Biochemist: Which surface does this nanobody cover on its target, the L-2-amino-thiazoline-4-carboxylic acid hydrolase of a Clostridiaceae bacterium?

The target sequence is: MSEKMYAEEELVREVRAANIVRGKWFALLAKHIPAEIFDEAAKKACWEFGLSRKEAAGGECGSSIPMAEYFASGASAKVFQCEILEKSPEKTRLHIGSCPLVEGFRQVGCTPEQIAHYCDLICNGDYGTADSVGLTCTFGELIAHGGKVCDMTLALKK

The starting nanobody is: QVQLVESGGGVVQTGDSLMLSCTVSGHGFSKKIGGWFRQTPRKQREFVAAISATAVNLIYGNSVKGRFTVSRDNAKNMVYLRMNSLKPEDTAVYFCAVTSLHTNELDDEELYEYWGQGTQVTVSS

Predicted starting complex, target first:
Amino acid sequence: MSEKMYAEEELVREVRAANIVRGKWFALLAKHIPAEIFDEAAKKACWEFGLSRKEAAGGECGSSIPMAEYFASGASAKVFQCEILEKSPEKTRLHIGSCPLVEGFRQVGCTPEQIAHYCDLICNGDYGTADSVGLTCTFGELIAHGGKVCDMTLALKK
Amino acid sequence: QVQLVESGGGVVQTGDSLMLSCTVSGHGFSKKIGGWFRQTPRKQREFVAAISATAVNLIYGNSVKGRFTVSRDNAKNMVYLRMNSLKPEDTAVYFCAVTSLHTNELDDEELYEYWGQGTQVTVSS
């Protein structure tokens, strides 16, 4: 057979594994770089990564919906267990029910304090994407801080 | 439920340094953003500085950047503001505030859920 087809659940499992690897690499770099140097670089890198998602997140269109749908679509939505709870052009709220990045941090032995710290650095990616499309991004709860979900609100800038 | 008490205010001279402290009672301080704002009687409240729960994100108002430092001690439930090179225009009532939300929009006063009573800082010429 010249092409191999994959079952959807197998691909979702592989995408989850890849995201766990992302978390492991992040945490392992942090362990081997002095904290003040790593934190500054990670904030900048995560922000720049966030800006690079502008087109995929729908661009500046006057609505919070396209970025929320970007997070809630495709295999990533199944891996991160994303669910849109409230949807409007002005404000969209969604839950992220699972974070394979946090799982990656745990697998390399990070403490709860390190997990919260790394998540706060990584959130600059979401803040960067939101900023690039004219939105604010606020979390009411974060898995890395001991929450059951990441409770994300995307809102138009006033 | 959450109470904030500022301390460390006073009268100082231009060029002096001062450190303000904010004690935060209640549960979950280590998960909250801490912020500092200031107000004169005839102006709207001005953002001074804020620090995220894990101290990863720090932000300063333009008028204080380079002179003020925000920090926190989660074990003691404290937020601090070290003010160096004080000027007469820094004279104000300084308020600490906290929120359980996480965001990079730390300078938005509407974000903050709980506020202290304020402490006076007066900088003489």
């Amino acid at each position: 057979m010249s092409e191999k087809m994959y079952a959807e659940e197998e691909l979702v499992r592989e995408v989850r594994a890849a995201n766990i690897v992302r978390g492991k690499w992040f945490a392992l770099l942090a362990k081997h770089i002095p904290a003040e140097i790593f934190d500054e670089a990670a904030k900048k890198a995560c922000w720049e990564f966030g800006l690079s998602r502008k087109e995929a997140a729908g661009g500046e269109c006057g609505s919070s919906i396209p970025m929320a749908e970007y997070f809630a679509s495709g295999a990533s939505a199944k891996v991160f267990q994303c669910e849109i709870l409230e949807k409007s052009p002005e404000k969209t709220r969604l839950h992220i029910g699972s974070c394979p990045l946090v799982e990656g941090f745990r697998q390399v032995g990070c403490t709860p304090e390190q997990i919260a710290h790394y998540c706060d650095l990584i959130c600059n990616g979401d803040y960067g994407t939101a900023d690039s499309v004219g939105l604010t991004c606020t979390f009411g709860e974060l898995i890395a801080h001991g929450g059951k979900v990441c409770d994300m609100t995307l809102a138009l800038k006033k | 439920q959450v109470q904030l008490v500022e301390s460390g205010g006073g009268v100082v001279q231009t060029g002096d340094s001062l450190m303000l402290s904010c004690t935060v009672s209640g549960h979950g301080f280590s998960k909250k953003i801490g912020g500092w704002f200031r107000q004169t009687p005839r102006k709207q409240r001005e953002f001074v500085a804020a620090i995220s729960a894990t101290a990863v994100n720090l932000i300063y108002g333009n008028s204080v950047k380079g002179r003020f430092t925000v920090s926190r001690d989660n074990a003691k439930n404290m937020v601090y503001l070290r003010m160096n090179s004080l000027k007469p225009e820094d004279t104000a009532v300084y308020f600490c505030a906290v929120t359980s939300l996480h965001t990079n929009e730390l300078d938005d006063e509407e974000l903050y859920e709980y506020w202290g009573q304020g402490t006076q800082v007066t900088v003489s010429s």

Structural biologist: It covers a helical patch and a neighbouring strand and loop. Its CDR2 lies against the target helices bearing Lys43, His117 and Asp120, its CDR3 follows the target strand around Thr138 and Phe139, and its CDR1 reaches target His145. Numbering runs sequentially along each chain, with no antibody scheme. Nothing here is measured: the structures and outcomes are all computed predictions.

Biochemist: Binder Asn57, in CDR2, only grazes target Lys43, Asp120 and Asn124. What is the expected outcome of glycine in its place?

Structural biologist: Probably diminished binding, so the starting design remains the running best. Glycine makes no lasting contact. Elsewhere, binder Lys31 loses its hydrogen bond to the backbone of target His145, and binder Thr54 stops packing against target Asp120. Glycine may make the loop too flexible to hold its neighbours in position.

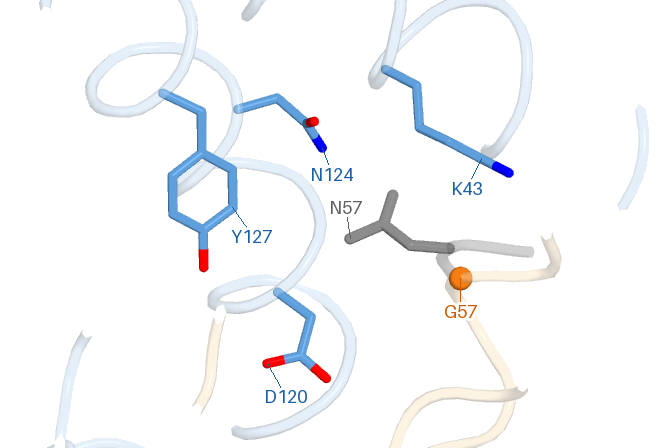
Glycine in place of binder Asn57, with the old residue in gray, the new one in orange, and target Lys43, Asp120, Asn124 and Tyr127 in blue. The close-ups each come from a single predicted structure, whose polar contacts are dashed; the text counts only contacts that most of the models share.

Biochemist: In CDR3, Leu101 rests against target Thr138. Should I worry that phenylalanine in its place might wreck binding?

Structural biologist: No, it is predicted to leave binding about the same, and leucine stays. The ring keeps the contact with target Thr138 and also reaches Gly140, but that extra surface apparently adds little.

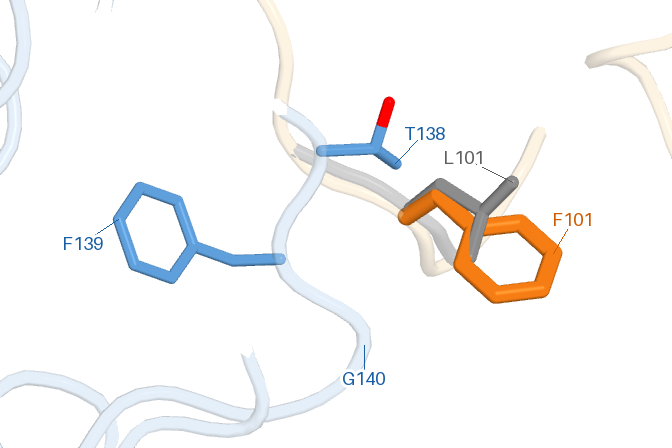
Phenylalanine in place of binder Leu101, beside target Thr138, Phe139 and Gly140.

Biochemist: Thr103, also in CDR3, packs against target Thr138. Its backbone hydrogen-bonds to target Tyr127, and its side chain to the backbone of Cys137. Tell me what phenylalanine in its place does to the interaction.

Structural biologist: It loosens the modelled interaction, so the change is dropped. Phenylalanine still lies against target Thr138, but both hydrogen bonds are gone. It has no hydroxyl to offer, and its bulk probably shifts the binder backbone away from target Tyr127.

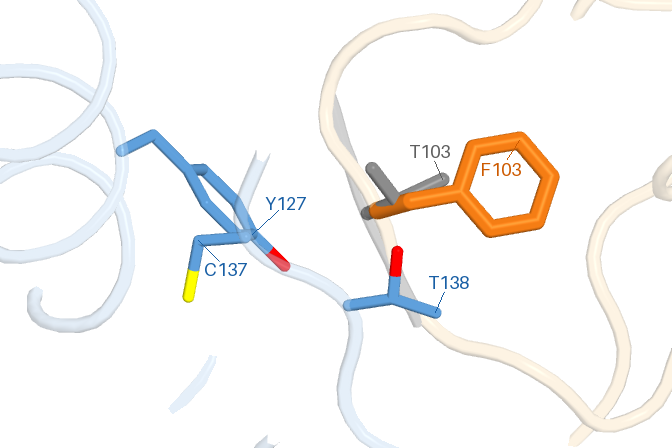
Phenylalanine in place of binder Thr103, with target Tyr127, Cys137 and Thr138.

Biochemist: Take leucine in place of Val56 in CDR2, with arginine in place of Ser100 and glycine in place of Glu105 in CDR3. The valine packs against target His117, Asp120 and Leu121, and its backbone bonds to Lys43. The serine brushes target Phe139 and Gly140, and the glutamate rests on Thr136. Is this mutant predicted to be the better binder?

Structural biologist: No, predicted far worse, and none of it is kept. Leucine holds on to target Lys43 but leaves the valine's other partners, arginine finds no stable contact, and glycine hardly reaches Thr136. Despite some new contacts elsewhere, binder Lys31 loses its bond and binder Thr54 comes off target Ala116 and His117. Leucine may be too large for its niche, but the three effects can't be separated.

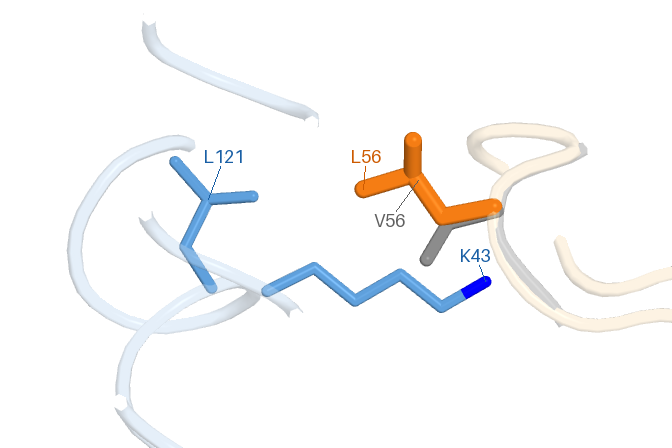
Leucine in place of binder Val56 near target Lys43 and Leu121, with the old binder laid onto the new pose.

Biochemist: Ala53, in CDR2, makes only glancing contact with target His145. What should we expect from glutamine in its place?

Structural biologist: Improved binding is predicted, and this becomes the running best. Glutamine lightly touches target Asp120 and His145, while binder Thr103 loses its bond to target Cys137. A longer polar side chain may suit those polar neighbours, but the contacts don't really explain the gain.

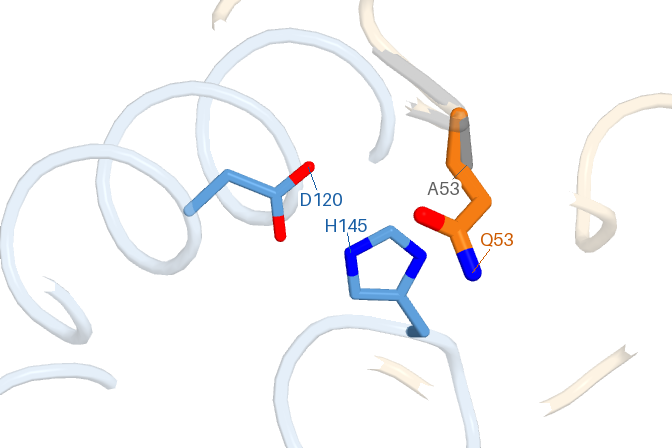
Glutamine in place of binder Ala53, near target Asp120 and His145.

Biochemist: Next door, binder Thr54 packs against target Ala116, His117 and Asp120, and hydrogen-bonds to that aspartate. Is methionine in its place cause for concern?

Structural biologist: No, predicted binding stays about level, and threonine is retained. Methionine gives up the hydrogen bond but keeps the packing and extends it to target Glu113 and His145. The wider contact plausibly makes up for the lost bond.

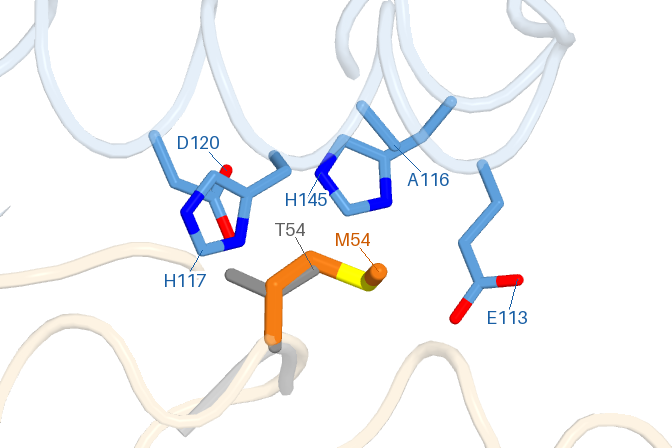
Methionine in place of binder Thr54, among target Glu113, Ala116, His117, Asp120 and His145.

Biochemist: In the running best, Leu101 now just skims target Phe139 and Gly140. What does asparagine in its place do to the interaction?

Structural biologist: It is computed to weaken it, so leucine stays. Asparagine does pack against target Thr138, so the contacts alone don't account for this. Perhaps a short polar amide pays for shedding water without gaining a hydrogen bond, a cost that leucine and phenylalanine avoid.

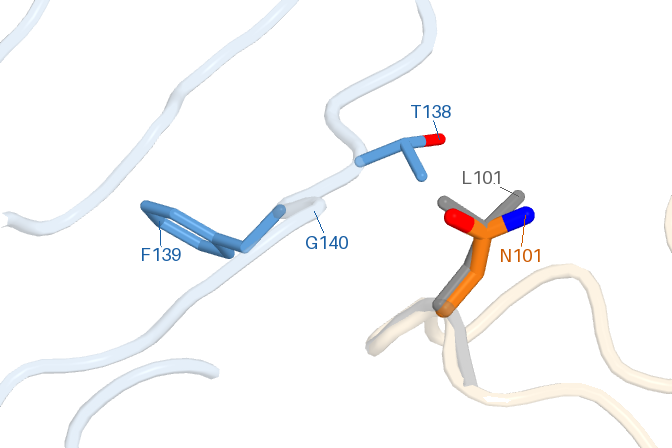
Asparagine in place of binder Leu101, beside target Thr138, Phe139 and Gly140.

Biochemist: Return to binder Thr54, seated on the helix and bonded to target Asp120. Is the mutant with aspartate in its place predicted to bind better?

Structural biologist: No, predicted far worse, and it is discarded. It puts a negative charge close to target Asp120. Binder Val56 loses its bond to target Lys43 and its packing on His117 and Asp120, while new contacts appear elsewhere, such as binder Leu111 against target Thr138. Repulsion between the carboxylates probably pushes CDR2 out of position.

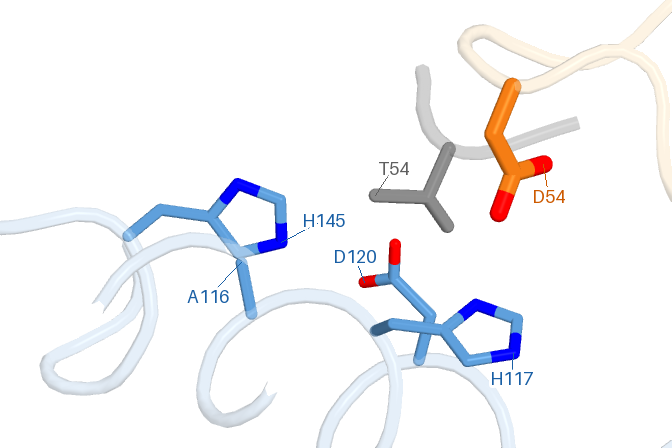
Aspartate in place of binder Thr54, with target Ala116, His117, Asp120 and His145.

Biochemist: His102, in CDR3, pairs backbone to backbone with target Phe139 and packs against Phe139, Leu142 and His145. What is the expected outcome of tyrosine in its place?

Structural biologist: Probably improved binding, so it joins Gln53 in the running best. Tyrosine keeps those contacts, adds packing against target Gly140 and Glu141, and hydrogen-bonds to His145. The larger ring seems to fill the space between strand and loop more fully, with a hydroxyl suited to its polar edge.

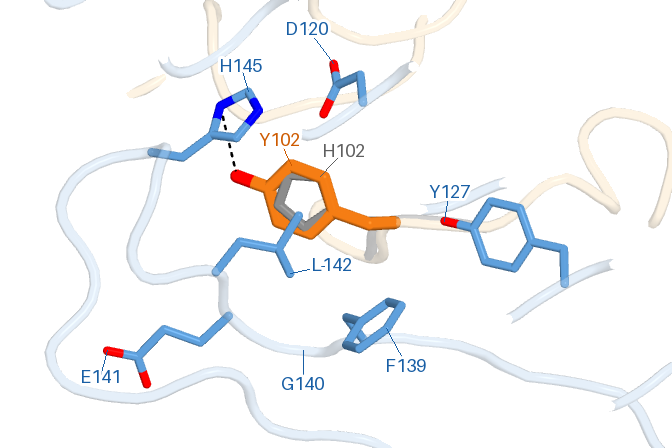
Tyrosine in place of binder His102, with target residues including Phe139, Gly140, Glu141, Leu142 and His145.

Biochemist: Binder Val56 now packs against target Lys43, His117, Asp120 and Leu121. I'm worried that alanine in its place might spoil binding. Should I be?

Structural biologist: No, it seems to leave predicted binding alone, and the running best keeps valine. Alanine preserves the backbone bond to target Lys43 and the packing on Asp120 and Leu121, while binder Thr54 gains hydrogen bonds to target His117. Those may offset the packing that the smaller side chain gives up.

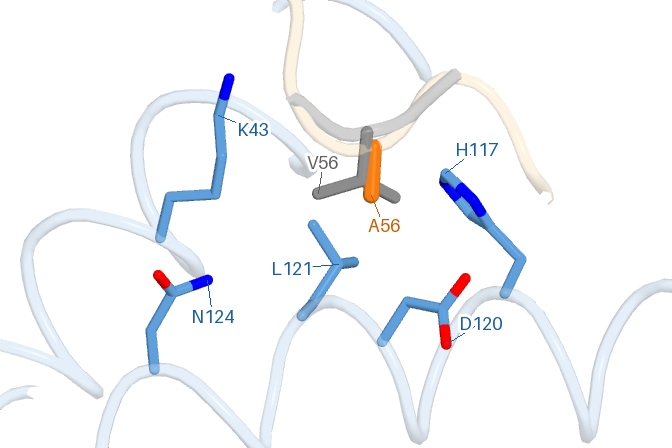
Alanine in place of binder Val56, among target Lys43, His117, Asp120, Leu121 and Asn124.

Biochemist: Binder Leu101 still has only slight contact with target Phe139 and Gly140. Say what lysine in its place does.

Structural biologist: Nothing notable; the modelled interaction holds, and the change isn't carried forward. Lysine packs against target Thr138. Its long hydrocarbon stem can probably stand in for leucine or phenylalanine while its charge stays in water, something the shorter asparagine can't do with its amide.

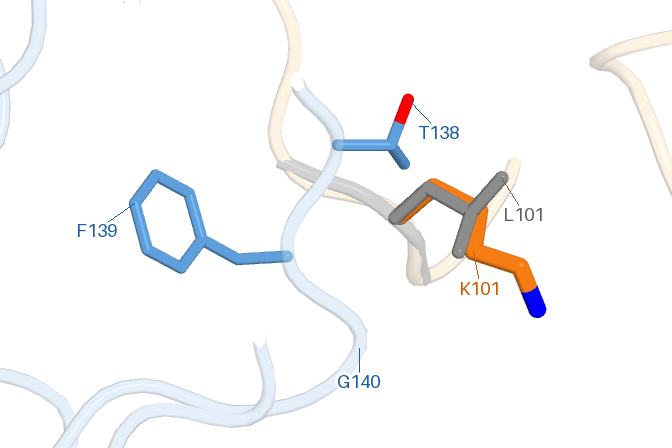
Lysine in place of binder Leu101, beside target Thr138, Phe139 and Gly140.

Biochemist: Now combine leucine in place of Lys31 in CDR1 with lysine in place of Thr103 and aspartate in place of Glu105 in CDR3. The old residues contact, respectively, the backbone of target His145, Tyr127 and Thr138, and Thr136. Is this predicted to be the better binder?

Structural biologist: No, predicted far worse, so the running best stands. Leucine and aspartate have no lasting target contact, and the new lysine lies on target Thr136 and Thr138 without the backbone bond to Tyr127. Binder Gln53 does gain a bond to target His145. Leucine's side chain can't donate a hydrogen bond and aspartate may be too short, but no one change can be blamed.

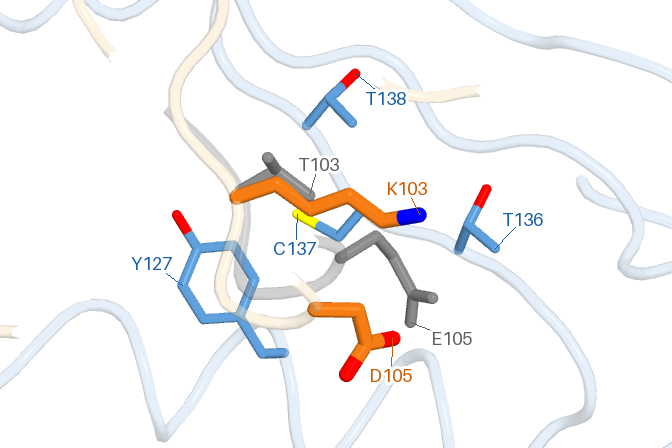
Lysine in place of binder Thr103 and aspartate in place of binder Glu105, with target Tyr127, Thr136, Cys137 and Thr138.

Biochemist: Binder Thr54 still sits on target Ala116, His117 and Asp120. What do you expect from tyrosine in its place?

Structural biologist: Greatly diminished binding is predicted, so threonine stays. Tyrosine touches target Ala116 and His145 but loses His117 and Asp120, hydrogen bond included. A rigid ring probably can't settle against the helix as flexible methionine can.

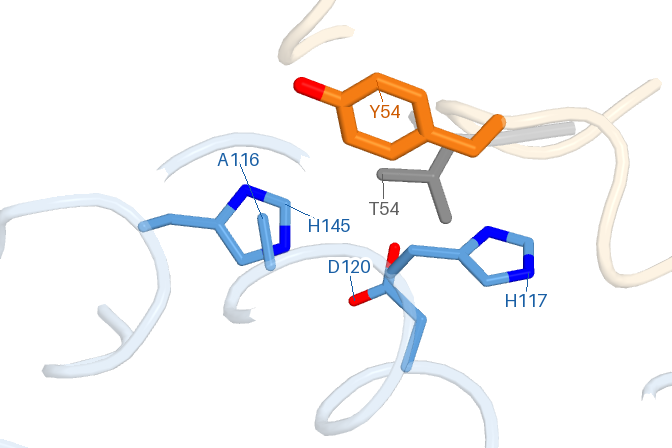
Tyrosine in place of binder Thr54, with target Ala116, His117, Asp120 and His145.

Biochemist: Consider glycine in place of Ile33 in CDR1, with alanine in place of Val56 and histidine in place of Asn57 in CDR2. The isoleucine has no stable target contact, the valine sits on the helical patch, and the asparagine grazes target Lys43 and Asn124. Should this mutant worry me?

Structural biologist: No, it is predicted to enhance binding, and it becomes the running best. Histidine hydrogen-bonds to target Asn124, alanine keeps its hold on Lys43, Asp120 and Leu121, and glycine stays out of contact. Binder Thr54 gains bonds to target His117 and a backbone bond to Asp120. Alanine alone gives the His117 bonds without a benefit, so histidine is a plausible contributor, but glycine or the combination could matter too.

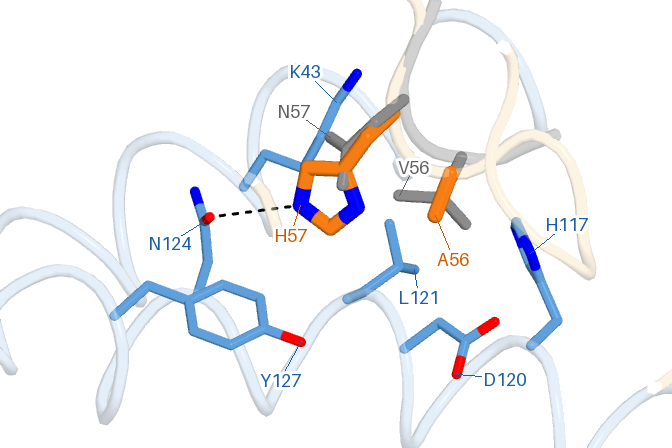
Alanine in place of binder Val56 and histidine in place of binder Asn57, with target Lys43, His117, Asp120, Leu121, Asn124 and Tyr127.

Biochemist: Binder Thr54 now bonds to target His117 and Asp120 through both backbone and side chain. What does leucine in its place do to the interaction?

Structural biologist: It loosens the predicted interaction and is dropped. Leucine packs against target Ala116 and His145 and loses those bonds, though binder Glu110 gains a salt bridge to target Lys158. With no hydroxyl and less flexibility than methionine, it seems unable either to bond or to pack as threonine does.

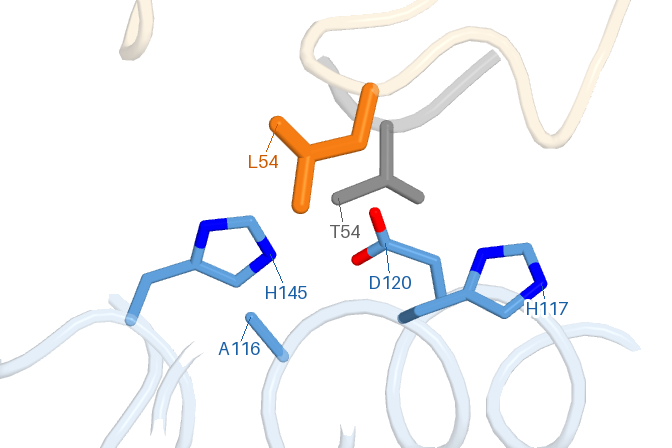
Leucine in place of binder Thr54, with target Ala116, His117, Asp120 and His145.

Biochemist: Which design comes out best overall?

Structural biologist: The one carrying Gly33, Gln53, Ala56, His57 and Tyr102. It is predicted to bind far better than the start, and its interface is modelled with confidence.

Its sequence is: QVQLVESGGGVVQTGDSLMLSCTVSGHGFSKKGGGWFRQTPRKQREFVAAISQTAAHLIYGNSVKGRFTVSRDNAKNMVYLRMNSLKPEDTAVYFCAVTSLYTNELDDEELYEYWGQGTQVTVSS

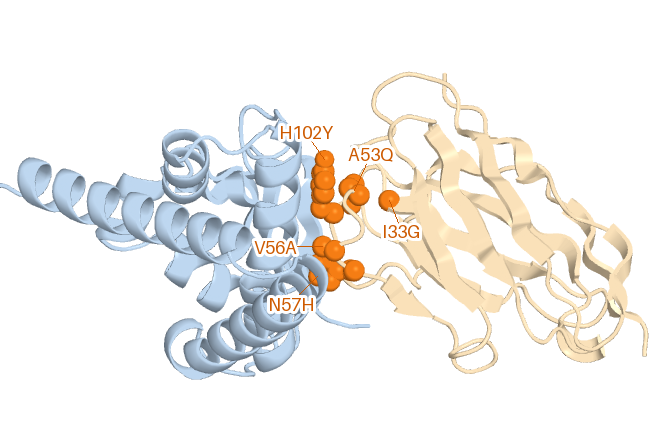
The whole final complex, with the target in pale blue, the binder in pale orange, and the side chains that differ from the start as orange spheres.

Biochemist: So what does this target want from a binder?

Structural biologist: On the helical patch, the predictions favor a small hydrogen-bonding threonine at binder position 54, facing target His117 and Asp120, although methionine is tolerated. They favor compact alanine or valine at 56, glutamine over alanine at 53, and a polar side chain at 57, where histidine reaches target Asn124.

Along the strand, they favor tyrosine at binder position 102, pairing with target Phe139 and reaching His145, and threonine at 103, whose backbone bonds to target Tyr127. Binder position 101 accepts leucine, phenylalanine or lysine. The best design also keeps Lys31, Asn104 and Glu105 against target His145, Tyr127 and Thr136 respectively, though their individual worth is unknown.

The predictions argue most strongly against aspartate or tyrosine at binder position 54, next to target Asp120. They also disfavor leucine there, glycine at 57, asparagine at 101 and phenylalanine at 103.